Engineer: The target is an HTH LytTR-type domain-containing protein from Runella: MRFLQFDKDKLADVFLFEAERNYTMVYYHNGHRDVYSFPLKRFHEFLLNEPSFVRIHKSYLVNRRYIKAIARDHIQLHNGQFLPVARRREV

The starting binder is a nanobody, numbered sequentially along its chain: QVQLQESGGGLVQAGGSLRLSCAASGTISSILIMGWYRQAPGKERELVASILGDSITYYADSVKGRFTISRDNAKNTVYLQMNSLKPEDTAVYYCAVGIEFSGLDEEDYDYWGQGTQVTVSS

This is the structural model for those sequences.
């Protein structure tokens, strides 16, 4: 089980955690990626004491060191990628 | 709980400058996003500028190039430097802070100040 073995020394190299159904994709700035069989919520809880990570959407947990710009409905990463921002609106 | 106090408002001639300050007190080690809104008479409140962390900024098009948001984490204070002021900048300016970042709309901020009046005469 890779989640319990996640190497926190690599957190600075991660730019994005992305939800994929019951899995979480972990994207590194060098182009490497890992997959874990845990939901993004578990990673978010694991990283509560890491101020660099921001939950911008139910599908995205982003390392803010890699954020280039923010807008009302999205962010732009330094790699040119755009990610949507979910609002904290009640259903 | 976070308490917010704005200061630095006042009356200024068009073309002039003002610097708004907003000091946060209380449990503030977790403030992630800070911003400024304004509301002119008879208008809806609008976002002016926001800062995520200490360096990632957003500006409304109407103020871009004239206003600068900044943050001093040691003092838990957010600033709005307002240059080249115009009569249409006349409004009550509100400081807002969020513990988490979930967007830039009013409902995405957790705490609000009481406002400071800025009046720009022509």
């Amino acid at each position: 089980m890779r989640f319990l073995q996640f190497d926190k020394d690599k957190l600075a190299d991660v730019f994005l955690f992305e939800a994929e159904r019951n899995y979480t994709m972990v994207y590194y700035h060098n182009g490497h990626r890992d997959v874990y069989s845990f939901p993004l919520k578990r990673f978010h809880e694991f990283l509560l004491n890491e101020p660099s990570f921001v939950r911008i959407h139910k599908s995205y947990l982003v390392n803010r060191r890699y954020i280039k710009a923010i807008a009302r409905d999205h962010i732009q990463l330094h790699n040119g990628q755009f990610l949507p921002v979910a609002r904290r609106r009640e259903v | 709980q976070v308490q917010l106090q704005e200061s630095g408002g006042g009356l200024v001639q068009a073309g002039g400058s003002l610097r708004l300050s907003c000091a946060a007190s209380g449990t503030i080690s977790s403030i992630l996003i800070m911003g400024w809104y304004r509301q002119a008479p008879g208008k809806e409140r609008e976002l002016v500028a926001s800062i995520l962390g200490d360096s990632i900024t957003y500006y409304a098009d109407s103020v871009k190039g004239r206003f600068t948001i900044s943050r001093d984490n040691a003092k838990n204070t957010v600033y709005l430097q307002m240059n080249s002021l115009k009569p249409e900048d006349t409004a009550v300016y509100y400081c807002a802070v969020g513990i988490e970042f979930s967007g830039l709309d009013e409902e995405d901020y957790d705490y609000w100040g009481q406002g400071t009046q800025v009046t720009v005469s022509s």

Analyst: Every structure and binding outcome here is a prediction, with no experimental measurement behind it.

Engineer: Binder Leu52 rests against target Ile70, and binder Tyr58 against Ile70, Ala71 and Arg72. Where does L52M+Y58F, in CDR2, land relative to the starting template?

Analyst: Below it in the predictions, so the template stays. No reliable pose emerges, which leaves open whether the more flexible methionine or the missing hydroxyl is responsible.

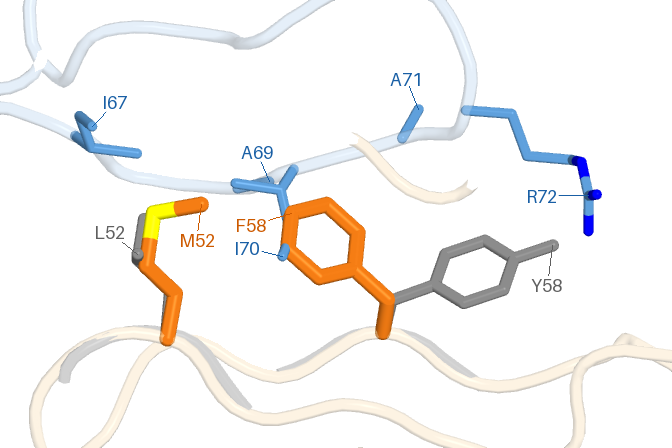
L52M+Y58F overlaid on the earlier pose near target Ile67 and Ala69 to Arg72, with old side chains gray, new ones orange and target residues blue. Only one of the repeated predictions is pictured each time, with dashes for its possible hydrogen bonds; the text counts only contacts that most of the models share.

Engineer: Binder Asp105, in CDR3, forms a salt bridge with target Arg72. What consequence does Y58F+D105N have for binding?

Analyst: Essentially none is predicted, and the template stays. Phe58 keeps the tyrosine's contacts, while Asn105 loses the bridge and only grazes target Arg87. Neither hydroxyl nor bridge seems essential here, which makes Met52 the likelier problem in the previous design.

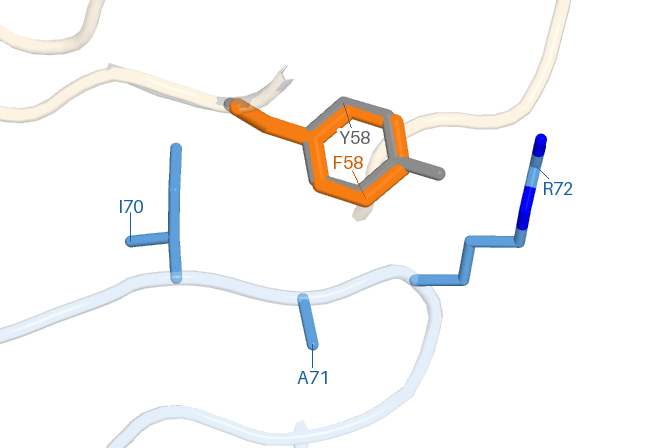
Y58F beside target Ile70, Ala71 and Arg72.

Engineer: Binder Ser102, in CDR3, lies against target Arg88. Does S102P reduce affinity?

Analyst: No, predicted affinity rises greatly, and this becomes the template. Pro102 sits on target Ile56. Binder Phe101 trades target Val54 for Arg88, and binder Leu52 picks up target Ile67. Proline probably stiffens the loop while offering a nonpolar ring to a hydrophobic strand residue.

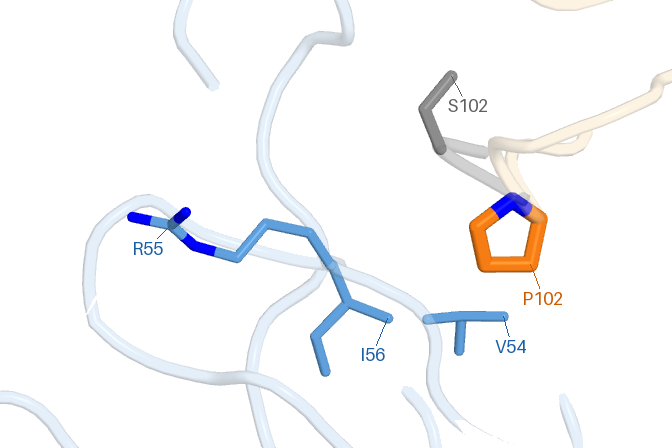
S102P near target Val54, Arg55 and Ile56, with the old binder overlaid on the new pose.

Engineer: Binder Ser30, in CDR1, just brushes target Pro51. Is S30R a help, a hindrance or neither?

Analyst: Neither, as modelled, so it is not kept. Arg30 brushes target Leu48 instead, apparently finding no partner for its charge.

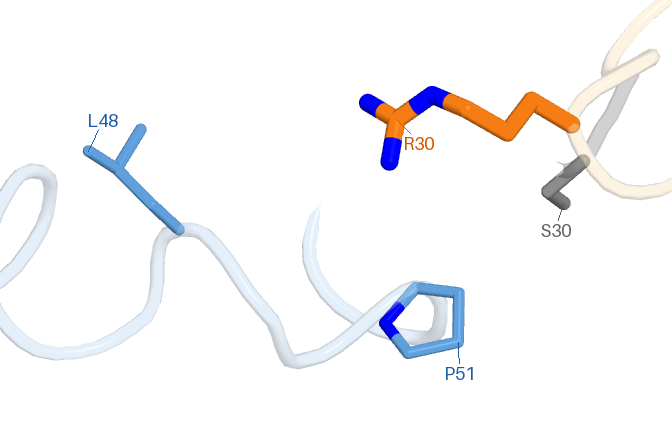
S30R with target Leu48 and Pro51.

Engineer: In CDR3, binder Phe101 nestles among target Ile56, Val85, Arg88 and Val91, while binder Tyr109 grazes Arg88. Should F101L+Y109F count as a gain-of-binding design?

Analyst: No, it is predicted to lose a great deal, and is dropped. There is no dependable pose to read. Leucine may fill that largely hydrophobic patch less well than a flat ring, but the two changes are not separated.

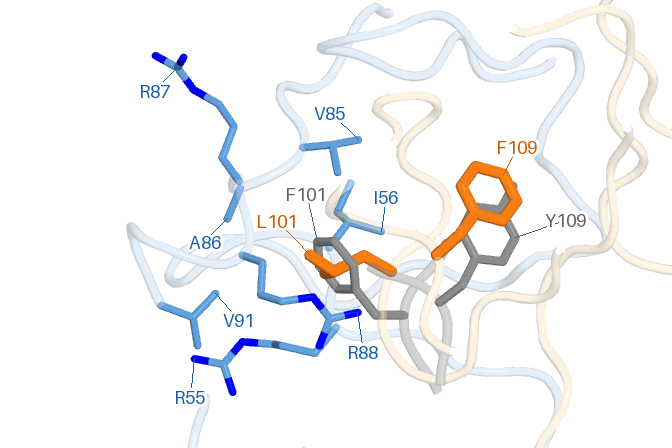
F101L+Y109F with target Arg55, Ile56, Val85 to Arg88 and Val91.

Engineer: T57F+F101W enlarges that same ring and replaces binder Thr57, a CDR2 residue lightly touching target Ile70. Where does it land relative to the template?

Analyst: Far below it in predicted binding, so the template holds. Phe57 still only skims Ile70. Trp101 contacts target Arg55, Ile56, Arg88 and Val91 and hydrogen-bonds to the Ala86 backbone, but leaves Val85. Binder Pro102 gains target Val54, while binder Leu52 and Tyr58 lose target Ile67 and Ala71, respectively. The added bulk may shift CDR2 out of place, a cost the new hydrogen bond would not repay.

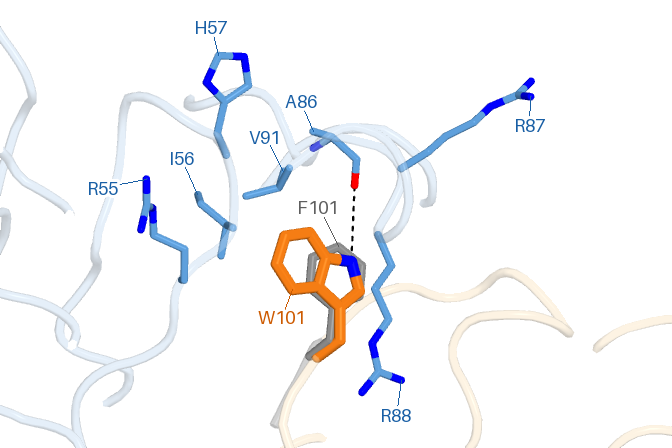
F101W among target Arg55 to His57, Ala86 to Arg88 and Val91.

Engineer: The binder's own Ile56, in CDR2, contacts target Ile67, Ala69 and Ile70, and its Asp105 still pairs with target Arg72. What does I56V+D105E do to binding?

Analyst: Predicted binding becomes stronger, and this is the new template. Val56 keeps those neighbors and adds target Lys68, while Glu105 preserves the salt bridge. A smaller branched side chain may seat more closely, and a longer acid may reach the arginine more easily, but neither can take the credit alone.

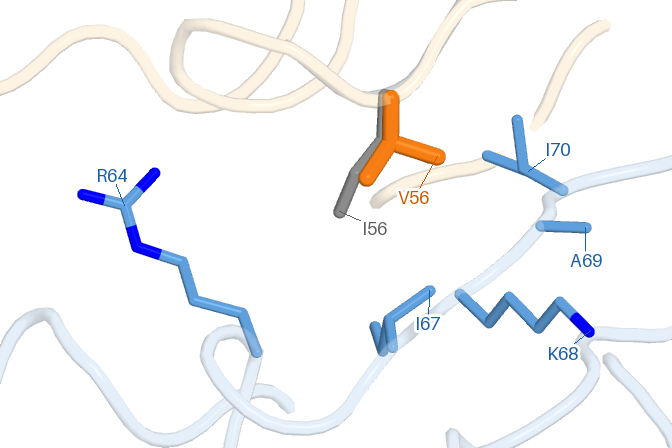
I56V with target Arg64 and Ile67 to Ile70.

Engineer: Binder Pro102 rests on target Ile56, and binder Glu105 bridges to target Arg72. Does P102R+E105G reduce affinity?

Analyst: Yes, computed affinity falls sharply, and both changes are discarded. The binder cannot be placed with confidence. Removing a proline and introducing a glycine plausibly loosens CDR3, besides giving up a nonpolar ring and a charge pair.

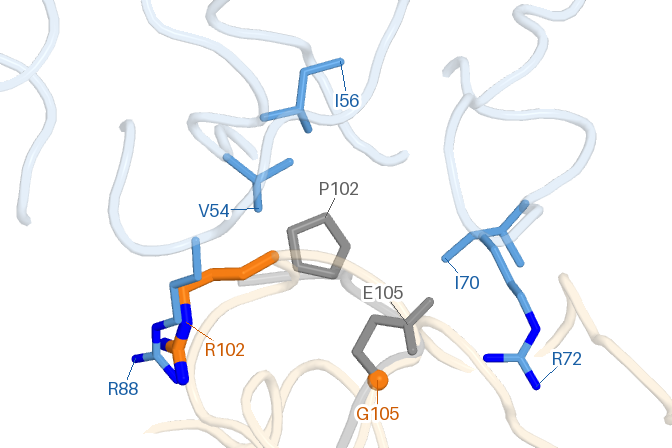
P102R+E105G overlaid on the earlier pose, with target Val54, Ile56, Ile70, Arg72 and Arg88.

Engineer: Binder Val56 lies along target Ile67 to Ile70, while binder Tyr58 now only skims target Ile70, Ala71 and Arg72. What is your verdict on V56I+Y58T?

Analyst: A major predicted hindrance, so the template stands. No trustworthy pose results. Earlier designs accommodate isoleucine at binder position 56, so suspicion leans toward losing the ring at 58, though its faint contacts do not explain so large a drop.

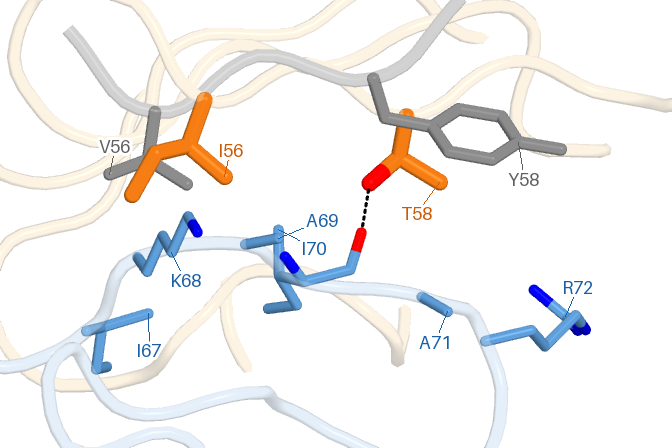
V56I+Y58T beside target Ile67 to Arg72.

Engineer: Binder Ser30 still has its glancing contact with target Pro51. Should S30T be considered a gain in binding?

Analyst: No, it is predicted to be neutral, and serine stays. Thr30 touches Pro51 just as lightly, so an extra methyl group seems to add little.

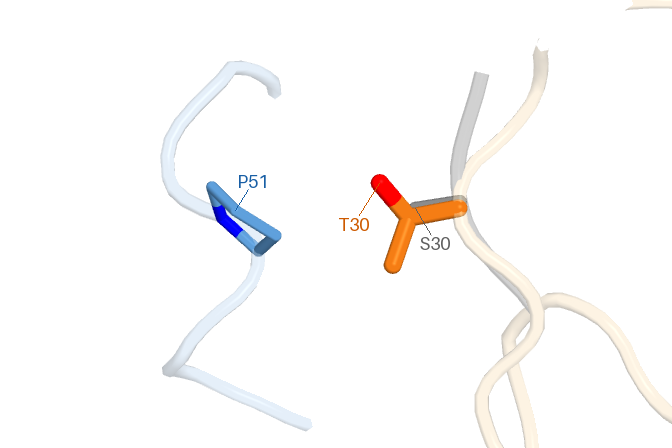
S30T beside target Pro51.

Engineer: In CDR3, binder Phe101 contacts target Ile56, Val85 and Arg88, and binder Leu104 covers target Ile70, Ala71 and Arg72. Where does F101W+L104W land?

Analyst: Far below the template, by prediction, and it is set aside. Without a credible pose, I can only infer that two bulky indoles fit poorly where phenylalanine and leucine sit.

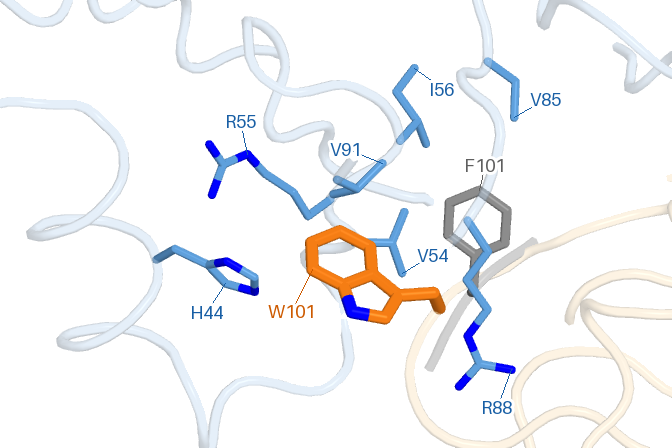
F101W overlaid on the earlier pose, with target His44, Val54 to Ile56, Val85, Arg88 and Val91.

Engineer: Binder Asp54, in CDR2, has no lasting contact with the target. What consequence does D54E have?

Analyst: Modelled binding is about unchanged, and the template stays. Glu54 finds no steady partner either, so lengthening the acid probably matters little.

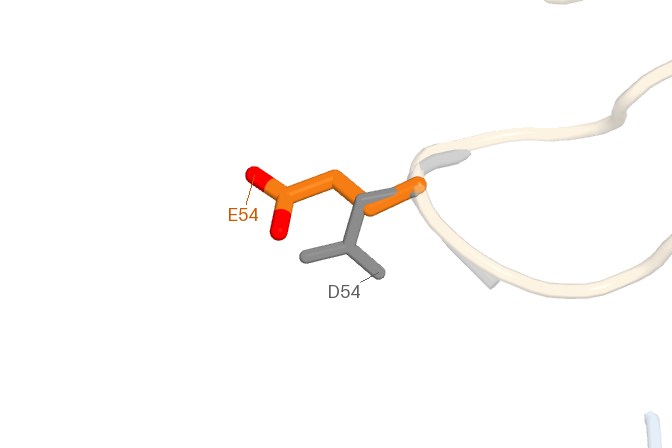
D54E, with no target residue near enough to draw.

Engineer: In CDR1, binder Ser29 makes no consistent target contact, and Ser30 grazes target Pro51. Does S29F+S30F reduce affinity?

Analyst: No, affinity is predicted to increase, and the template takes both changes. Phe30 settles against Pro51, Phe29 brushes target Asn49, and binder Leu104 gains a backbone hydrogen bond to target Arg72. Aromatic rings pair well with proline, so Phe30 may supply a surface that serine, threonine and arginine do not, although Phe29 could also contribute.

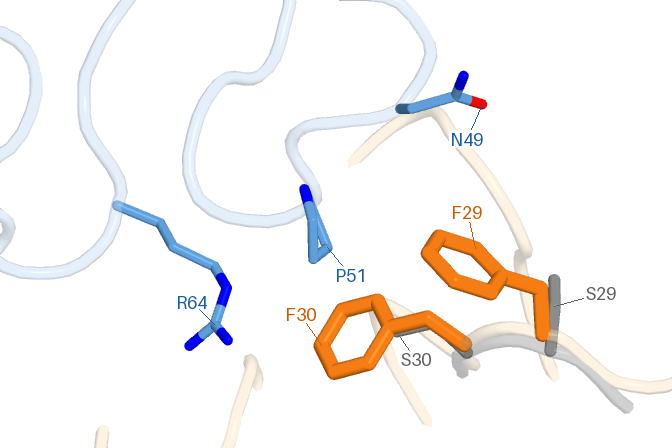
S29F+S30F with target Asn49, Pro51 and Arg64.

Engineer: Besides that hydrogen bond, binder Leu104 lies against target Ile70, Ala71 and Arg72, while binder Tyr58 skims Ile70 and Arg72. Is Y58W+L104W a help, a hindrance or neither?

Analyst: A large hindrance in the predictions, so it is not adopted. Trp58 only grazes Arg72. Trp104 keeps the leucine's neighbors but hydrogen-bonds to the Ala71 backbone instead of Arg72. Binder Asp54 gains a salt bridge to target Arg64, and binder Glu100 and Glu105 reach target His44 and Arg87, respectively. However, binder Val56 loses target Ala69, binder Phe101 loses target Ile56, and binder Glu100 loses its bridge to target Arg88. The larger rings seem to trade central contacts for less useful ones.

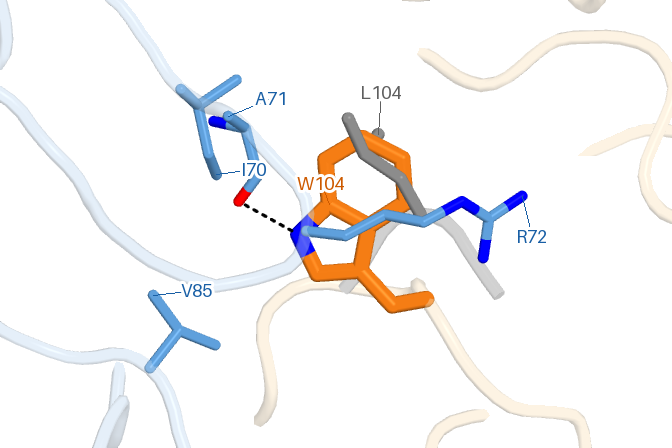
L104W with target Ile70, Ala71, Arg72 and Val85.

Engineer: Binder Phe29 brushes target Asn49, and binder Phe101 sits among target Ile56, Val85, Arg88 and Val91. Should F29G+F101L count as a gain in binding?

Analyst: No, a heavy loss is predicted, and the template holds. Gly29 has no stable contact, and Leu101 keeps only Arg88. Binder Glu100 again loses its bridge, although binder Leu52 and Tyr58 settle on target Ile70 and binder Pro102 on target Val85. Leucine's retreat from the hydrophobic patch is a likely cause, consistent with the other Leu101 design, but glycine may add to it.

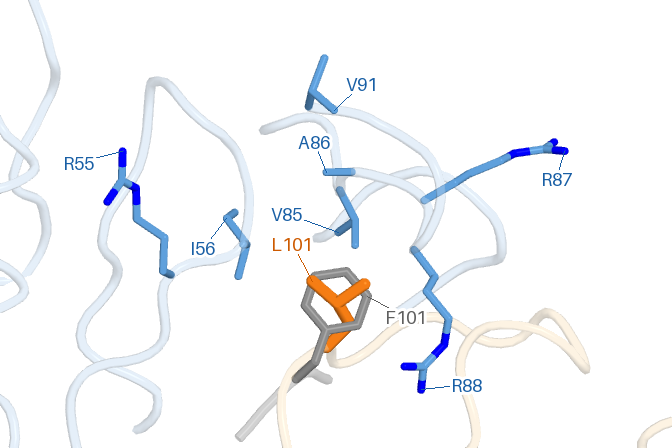
F101L with target Arg55, Ile56, Val85 to Arg88 and Val91.

Engineer: L52V+F101Y shortens binder Leu52, which leans on target Ile67, and adds a hydroxyl to the ring in that same patch. Where does it land relative to the template?

Analyst: Far below it, as computed, and it is dropped. No convincing pose is available. Burying a hydroxyl among nonpolar residues could be costly, and valine may fall short of Ile67.

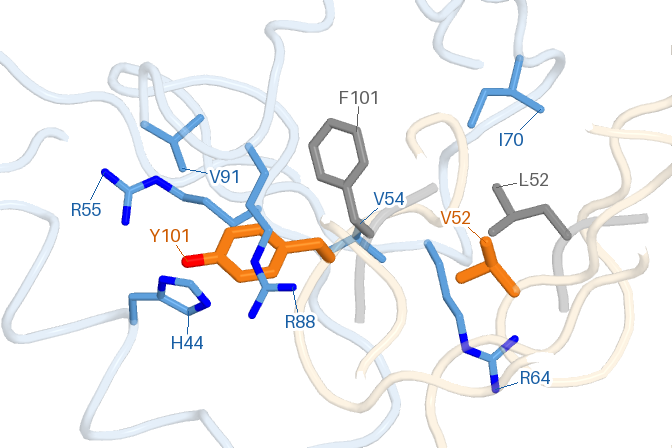
L52V+F101Y with target His44, Val54, Arg55, Arg64, Ile70, Arg88 and Val91.

Engineer: Binder Phe30 rests on target Pro51, and binder Glu105 pairs with target Arg72. What does F30G+E105G do to binding?

Analyst: Predicted binding becomes much weaker, so the template stays. Neither glycine holds a target contact, and binder Leu104 loses its hydrogen bond to Arg72. Binder Leu32, Leu52 and Val56 gain target Arg64, Ile70 and Lys68, respectively, without making up the difference. Since the earlier Asn105 design tolerates losing the bridge, the missing ring or glycine's flexibility may matter more than the charge.

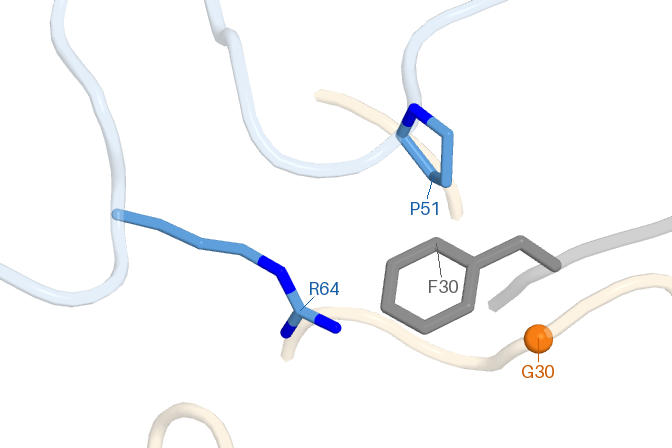
F30G with target Pro51 and Arg64.

Engineer: Which design is best overall?

Analyst: The one carrying S29F+S30F+I56V+S102P+D105E, which has a confidently modelled interface and is predicted to bind far better than the start: QVQLQESGGGLVQAGGSLRLSCAASGTIFFILIMGWYRQAPGKERELVASILGDSVTYYADSVKGRFTISRDNAKNTVYLQMNSLKPEDTAVYYCAVGIEFPGLEEEDYDYWGQGTQVTVSS

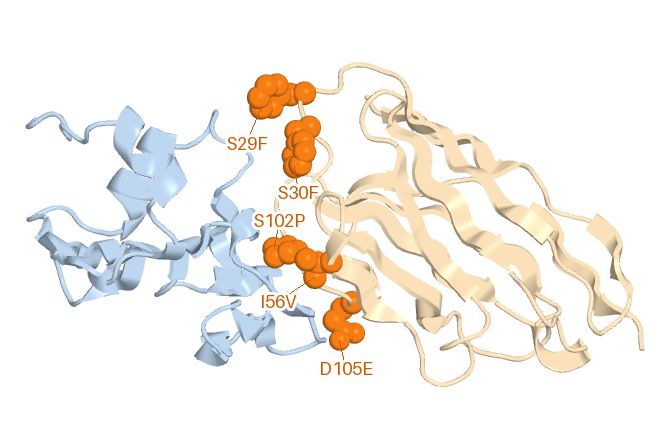
The whole final complex, with the target pale blue, the binder pale orange and side chains that differ from the start as orange spheres.

Engineer: What does this target want from a binder?

Analyst: The predictions favor closely sized nonpolar side chains on two patches. On one, binder Phe101 meets target Ile56, Val85, Arg88 and Val91, supported by binder Pro102, the only change to bring a gain by itself. On the other, binder Leu52, Val56 and Leu104 line the target stretch from Ile67 to Arg72. An aromatic ring at binder position 30, introduced alongside Phe29, extends the interface over target Pro51.

Acidic residues complement the target's arginines. Binder Glu105 pairs with Arg72, though that bridge may be dispensable, while binder Glu100 and Asp110 pair with Arg88, which also has a backbone hydrogen bond with binder Asp108.

The predictions disfavor designs that replace binder Phe101 with leucine, tyrosine or tryptophan, or that introduce Met52, Val52, Thr58, Trp58, Arg102, Trp104, or glycine at 29, 30 or 105. All of those come from paired changes, so individual blame is uncertain, but the most consistent lesson is to keep phenylalanine at 101.